Q: The target is a putative pre-16S rRNA nuclease from Alphaproteobacteria: MPICKPEDLVELRGTGARILGLDLGSKTIGMAVSDASFIVATAVGTIRRRKFTIDVEELRYVVQDRNIGAFILGLPLNMDGTEGPRVQSTRDFATNLLGKIDLPLTFWDERMSTQAVERAMLEEDMTRKRRADRIDTLAATYILQAALDALPRS

The starting design is a 76-residue minibinder: SREEFIRDLEKLIEKARRRGLRFAKAYVEQLREELRSGENPDFEEFLMDMEVSLRYFEPGGRRILRELEKIVKKYQ

The two are predicted to dock like this:
């Protein structure tokens, strides 16, 4: 399936399918999952990035295990709305992902979500490694929740 | 005792539902499903993730989190 708009995902509501939110970092992929009603996002962990072909198989397992019917991938725009090099690598990842796992995929603007997650993690007084993993997971949760909140109600 | 654990989680899920605590409910449901599948989740990381998420999305859900912590401790 091609890249879609967030509102296109409403067709999946009530089918049993869930949405997988992804936050693409340099070393990790943060993951969150929706409920089947598209109301609540919960944190589900991270994948430590290796080669794409290895990483996509970990994603495939999650897709099968959690009955995922769509992806939402955070889009790391600059604060002024312009695209930097991370946006292009994110688009490349999405293209490669859809070549292996053909599900609807939409992008979501990350600019509004990351700072609150970073502050919460600092307040938890975590190890540097644990902080990195949790930031990505919680960022994915925040991104997915924002997208769910924006979906038309029905 | 796994079945007792799951039954305690189900009671907590219903409490969260009655109180309209949808984020707390979703986290307890996720834990229940992991236990039903035979998984051994990292309870410390799960509870930490839940706490941070509830702080931002549903502060009132901390009551459910504290009850969940007691249930987790009971079955360690």
């Amino acid at each position: 399936m091609p890249i879609c708009k967030p509102e296109d995902l409403v067709e999946l509501r009530g089918t049993g399918a869930r949405i997988l939110g992804l936050d693409l970092g340099s070393k990790t992929i943060g993951m969150a999952v929706s409920d089947a009603s598209f109301i609540v996002a919960t944190a589900v962990g991270t994948i430590r990035r290796r080669k794409f072909t290895i990483d996509v198989e970990e994603l495939r397992y999650v897709v099968q295990d959690r009955n995922i019917g769509a992806f939402i991938l955070g889009l790391p725009l600059n604060m002024d709305g312009t695209e930097g090099p991370r946006v292009q690598s994110t688009r490349d990842f999405a293209t490669n992902l859809l070549g292996k796992i053909d599900l609807p995929l939409t992008f979501w603007d990350e600019r509004m979500s990351t700072q609150a997650v970073e502050r919460a993690m600092l307040e938890e007084d975590m190890t540097r490694k644990r902080r990195a993993d949790r930031i990505d997971t919680l960022a994915a949760t925040y991104i997915l929740q924002a997208a769910l909140d924006a979906l038309p109600r029905s | 005792s796994r079945e007792e654990f799951i039954r305690d989680l189900e009671k907590l899920i219903e409490k969260a539902r009655r109180r309209g605590l949808r984020f707390a409910k979703a986290y307890v449901e996720q834990l229940r499903e992991e236990l039903r599948s035979g998984e051994n989740p990292d309870f410390e990381e799960f509870l930490m993730d839940m706490e941070v998420s509830l702080r931002y999305f549903e502060p009132g859900g901390r009551r459910i989190l504290r009850e969940l912590e007691k249930i987790v401790k009971k079955y360690q």

Where do they meet?

A: The site spans target strands around T42 and A43, the adjoining loop at I39 and V40, and helices bearing Y61, D65, E124, R134, L138, Y142 and Q145. The binder faces it mainly with helices 2 and 3. All structures and binding effects here are computed, and none is measured in a laboratory.

Q: What does Q30->I do in binder helix 2?

A: It is expected to hurt badly. Glutamine hydrogen-bonds to target T42 and the backbone of A43, whereas the isoleucine variant cannot be placed reliably on the target. Its branched hydrocarbon side chain cannot make those bonds, which probably removes an anchor. The start remains the running best.

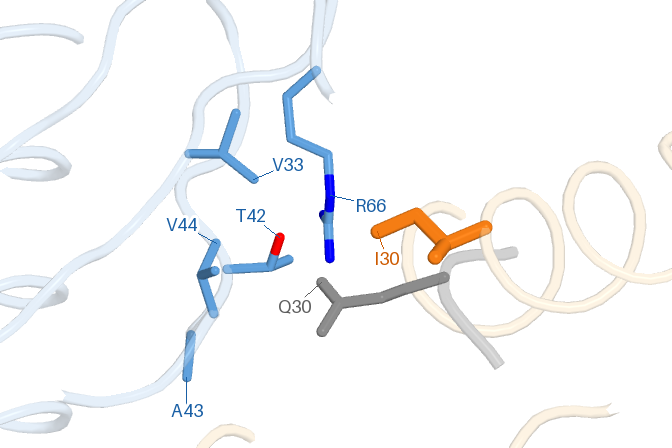
Q30->I beside target T42 and A43, with the old side chain gray, the new one orange and target residues blue. Only one of the repeated predictions is pictured each time, with dashes for its possible hydrogen bonds; the description keeps to bonds found in a majority of the models.

Q: And R55->H, in binder helix 3?

A: The calculation is essentially indifferent, so arginine stays. It has no consistent partner in this design, while histidine hydrogen-bonds to target E123. Binder E44 also gains a salt bridge to target R130, but the added contacts bring no clear advantage.

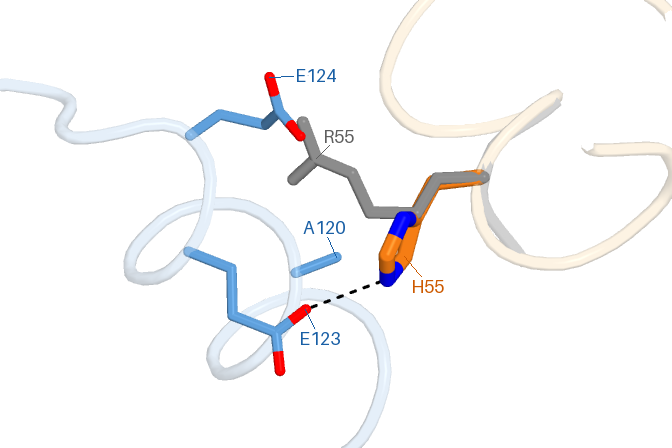
R55->H near target A120, E123 and E124.

Q: How does F23->H fare in helix 2?

A: It is favored and enters the running best. Both rings rest against target V40 and Q145, so the contacts do not explain the gain. A smaller, more polar ring may better suit a surface that includes a glutamine.

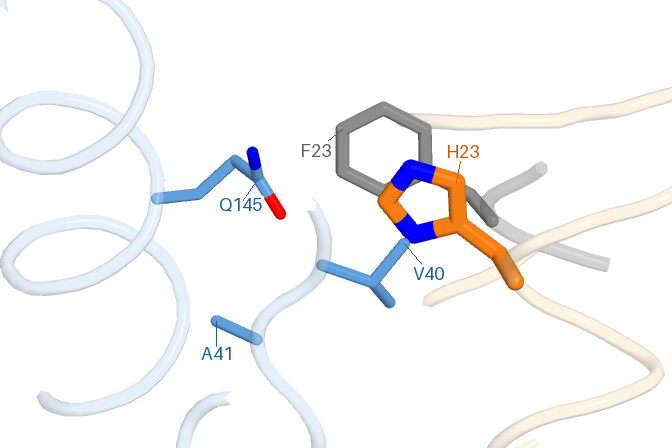
F23->H beside target V40, A41 and Q145.

Q: What about F57->M in helix 3?

A: The calculation disfavors it, and phenylalanine stays. Methionine keeps the ring's contacts with target Y142 and Q145 and adds T141, but elsewhere binder M48 and D49 lose their packing against target R131 and L138, respectively. A rigid ring may seat this helix better than a flexible chain.

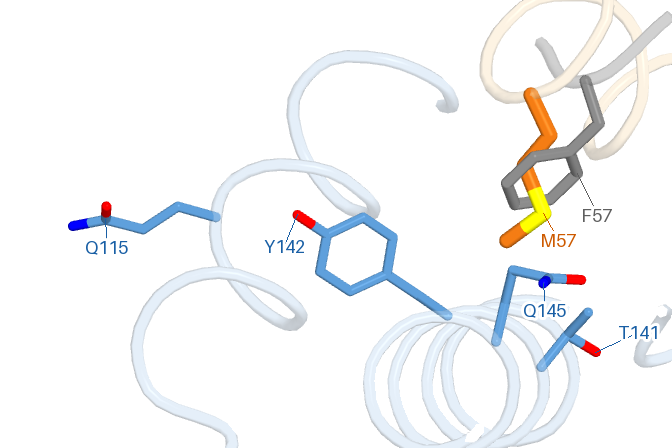
F57->M among target T141, Y142 and Q145.

Q: What comes of D49->A, also in helix 3?

A: This mutation is expected to hurt and is dropped. Aspartate lies against target A43 and L138 and forms a salt bridge with R134; alanine only grazes A43. Losing both charge and reach probably outweighs the salt bridges gained elsewhere.

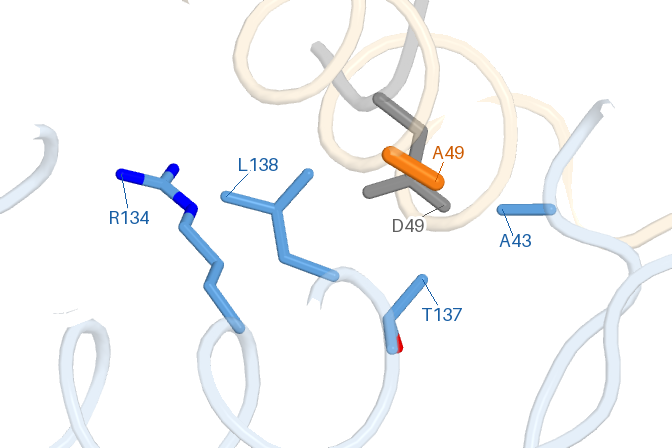
D49->A near target A43, R134 and L138.

Q: And E39->I, in the binder loop between these helices?

A: It is strongly disfavored, leaving the running best unchanged. Glutamate hydrogen-bonds to target Y61, while isoleucine yields no dependable binding arrangement. The position may need a polar group, though that bond alone hardly explains so large an effect.

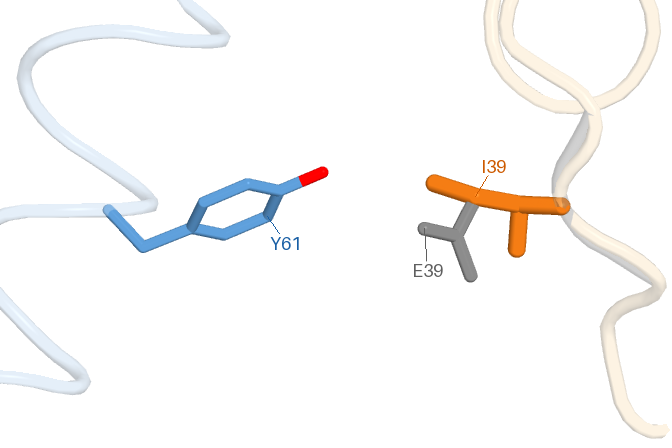
E39->I near target Y61, with the variant overlaid on the earlier design's pose.

Q: What happens with E51->R in helix 3?

A: It is expected to help greatly, and this variant becomes the running best. Glutamate pairs with target K129; arginine instead lies against target E124 and forms a salt bridge with it. Binder V52 also gains packing against target A120 and M121, and binder E44 pairs with target R130. A positive charge facing the acidic E124 plausibly lets the helices settle together.

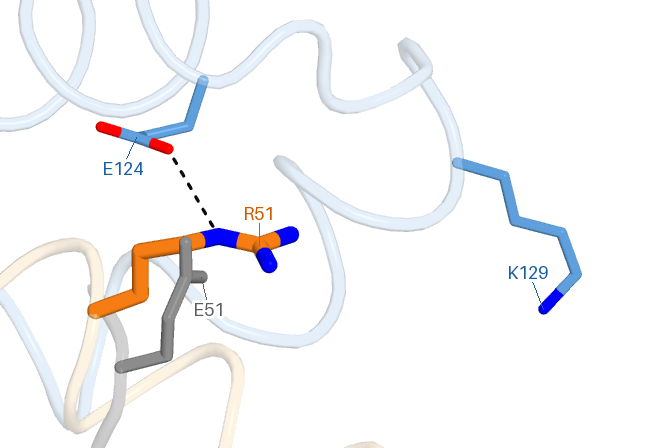
E51->R with target E124 and K129.

Q: What if E45->W and V52->D come together in helix 3?

A: The pair is heavily disfavored, and neither is kept. Beforehand, binder E45 forms a salt bridge with target R134, and binder V52 nestles among target A120, M121, E124 and L138. Afterward, the binder's placement is uncertain. Burying a charge in that largely nonpolar patch could be costly, as could trading a salt bridge for a bulky ring, but the effects cannot be separated.

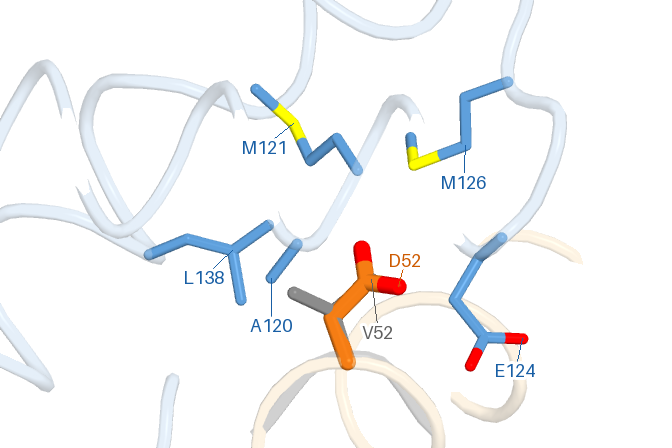
V52->D among target A120, M121, E124 and L138, with the variant overlaid on the earlier design's pose.

Q: How about E39->R in the loop?

A: The calculation favors it, so it joins the running best. Glutamate by now only brushes target Y61. Arginine hydrogen-bonds to that tyrosine and forms a salt bridge with target D65, which apparently outweighs its closeness to the positive target R66.

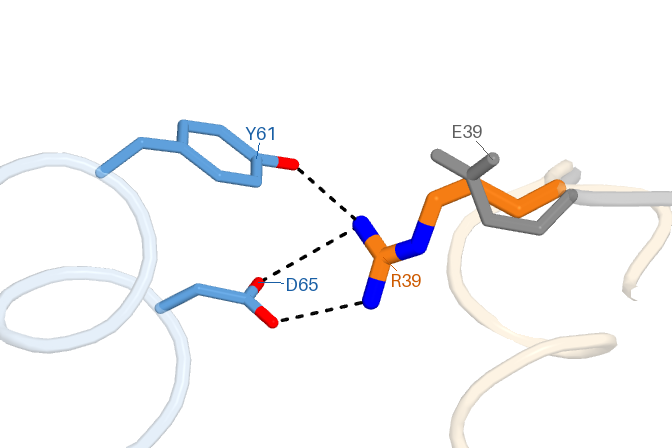
E39->R beside target Y61 and D65.

Q: What does Q30->Y do in helix 2?

A: It is expected to hurt severely and is discarded. Tyrosine presses against target V33 and T42 and hydrogen-bonds to R66, but gives up glutamine's bonds to T42 and the A43 backbone. Binder Y27 loses its hold on those same residues, suggesting that the large ring disrupts the fit along the strand.

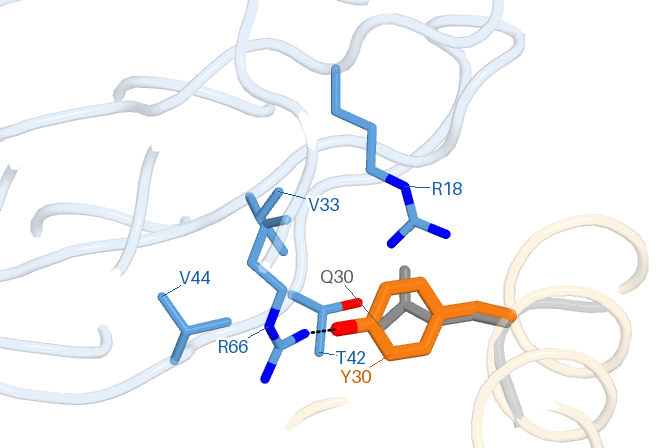
Q30->Y near target V33, T42 and R66, with the old binder overlaid on the new pose.

Q: And Q30->R?

A: That is disfavored, so glutamine stays. Arginine preserves the hydrogen bonds to target T42 and the A43 backbone, but brings positive charge near target R66, and binder R39 loses its bond to target Y61. The retained bonds may explain why it costs less than isoleucine or tyrosine, and repulsion why it still trails glutamine.

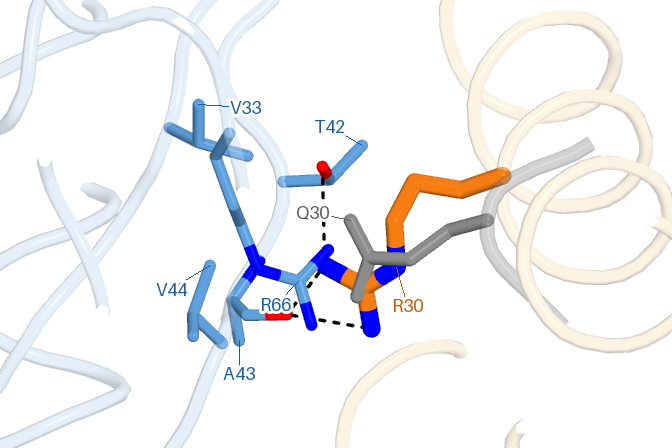
Q30->R beside target T42, A43 and R66.

Q: What is the effect of H23->N in helix 2?

A: The calculation strongly disfavors it, and it is not kept. Asparagine retains histidine's contact with target V40 but not with Q145, and binder Y27 and Q30 both lose their bonds to the target A43 backbone. A ring here may help hold the helix in line with the strand.

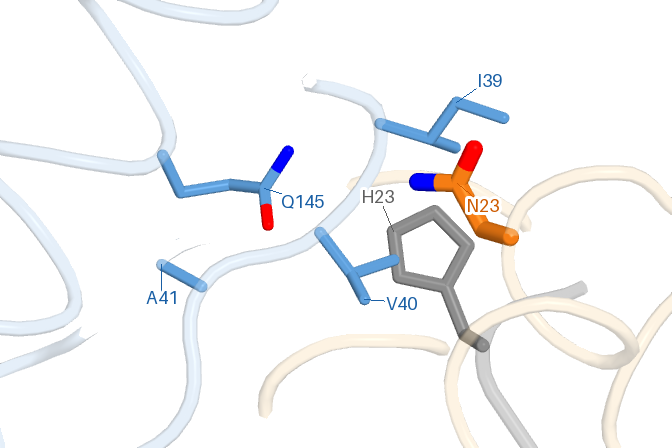
H23->N near target I39, V40 and Q145.

Q: And H23->F, restoring the starting residue?

A: Reverting is expected to hurt, so histidine remains. Either ring touches target V40 and Q145, again leaving the difference unexplained, but the preference for histidine persists with binder R51 and R39 present.

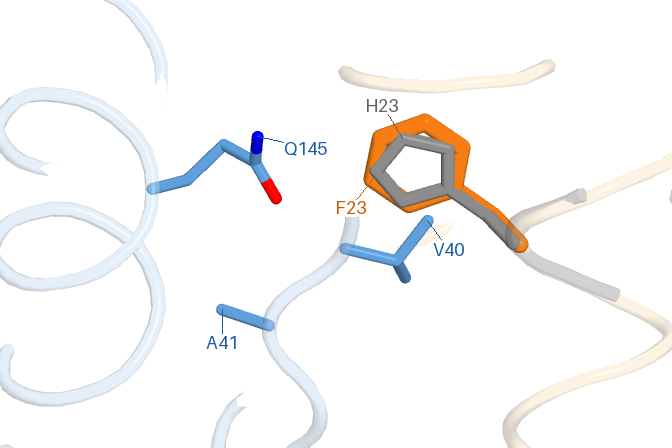
H23->F beside target V40, A41 and Q145.

Q: How does R39->L fare in the loop?

A: It is disfavored, and arginine is retained. Leucine finds no lasting partner, giving up the hydrogen bond to target Y61 and the salt bridge to D65. As with isoleucine, a hydrocarbon side chain seems poorly matched to this polar patch.

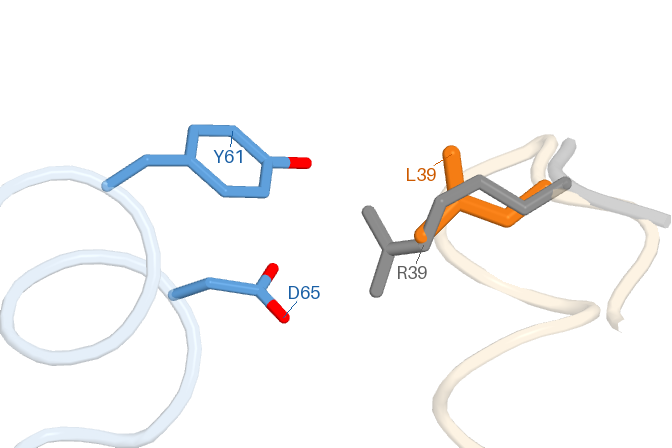
R39->L near target Y61 and D65.

Q: What about Q30->M in helix 2 with D49->E in helix 3?

A: Together they are expected to hurt greatly, and both are dropped. The binder shifts, with methionine lying against target V33, S34, D35, V40 and T42. Glutamate takes over glutamine's bonds to target T42 and the A43 backbone, but lacks aspartate's salt bridge to R134. Binder Y27 also lets go of T42 and A43 on the target. The rearrangement may be the cost, though neither mutation can be blamed alone.

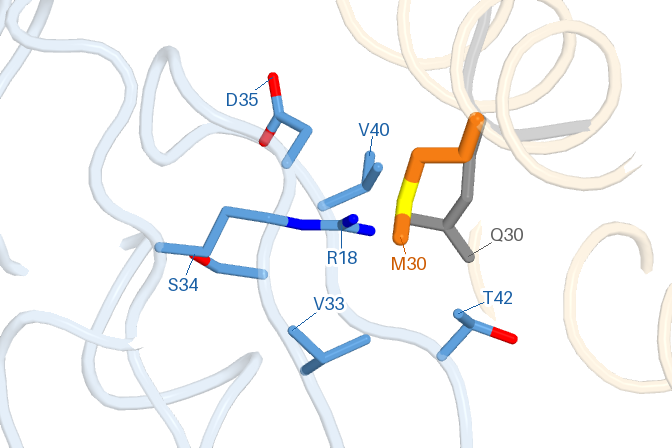
Q30->M near target V33, S34, D35, V40 and T42, with the old binder overlaid on the new pose.

Q: And S37->K in helix 2 with Y56->L in helix 3?

A: This variant is favored and becomes the running best. Serine has no regular partner, whereas lysine forms a salt bridge with target D65 and hydrogen-bonds to its backbone. Leucine keeps tyrosine's packing against target A116, A120 and Y142, while losing its bond to the A116 backbone. The added charge pair, a better nonpolar fit, or both could account for the gain.

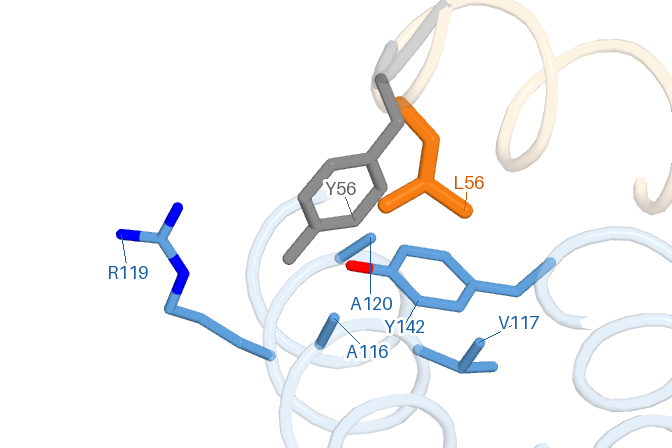
Y56->L among target A116, A120 and Y142.

Q: What do R22->E in helix 2 and R62->V in helix 4 do together?

A: They are expected to make little difference, so both arginines stay. Binder R22 only skims target I39 and V40, and glutamate just skims V40. Valine loses the salt bridge from binder R62 to target E124, and binder V52 loses contact with target A120. Those contacts may be dispensable, or the mutations may offset each other.

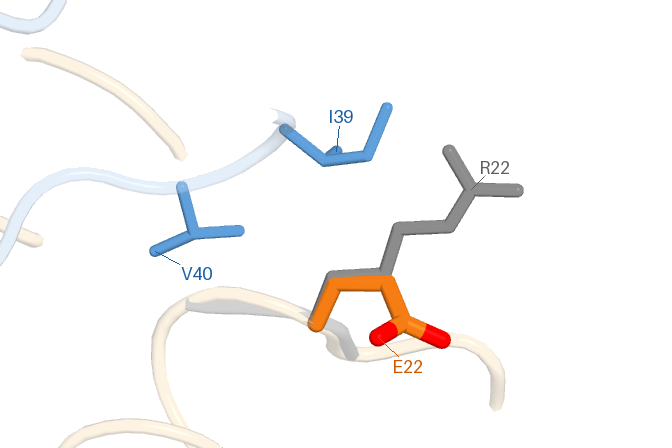
R22->E beside target I39 and V40.

Q: Which design comes out best overall?

A: The one carrying F23->H, S37->K, E39->R, E51->R and Y56->L. The calculation strongly favors it over the start, and its interface is predicted with confidence.

Its sequence is: SREEFIRDLEKLIEKARRRGLRHAKAYVEQLREELRKGRNPDFEEFLMDMRVSLRLFEPGGRRILRELEKIVKKYQ

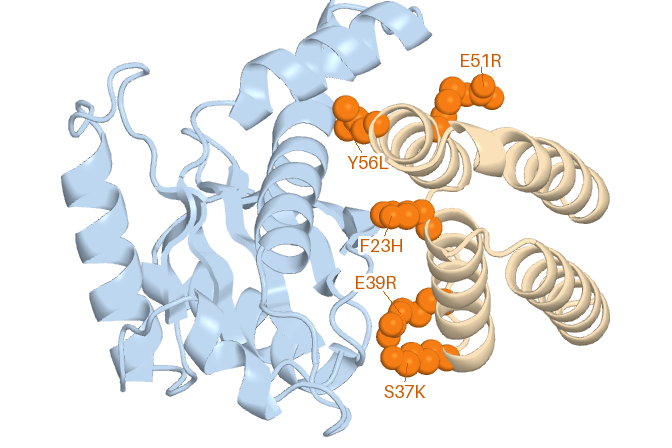
The whole final complex, with the target pale blue, the binder pale orange and side chains that differ from the start as orange spheres.

Q: What does this target want from a binder?

A: Along binder helix 2, the predictions favor Y27 and a neutral Q30 hydrogen-bonding to the target strand at T42 and A43. Position 23 prefers a ring against target V40 and Q145, with histidine ahead of phenylalanine and well ahead of asparagine.

Along helix 3, they favor nonpolar packing: binder M48 on target M126, binder V52 among target A120, M121 and L138, and binder L56 and an aromatic F57 around target Y142. Complementary charges surround this patch. Binder R51 pairs with target E124, the largest predicted gain, while binder E45 and D49 face target R134. Across the site, binder R39 meets target Y61 and D65, joined at D65 by binder K37, whose benefit is seen only together with L56.

The predictions argue against nonpolar, bulky or positive replacements at binder position 30, hydrocarbon side chains at 39, and trimming D49 to alanine. A charge at 52 combined with tryptophan at 45 is also best avoided. Extra contacts elsewhere do not appear to compensate when binder Y27 and Q30 lose their bonds to the target strand.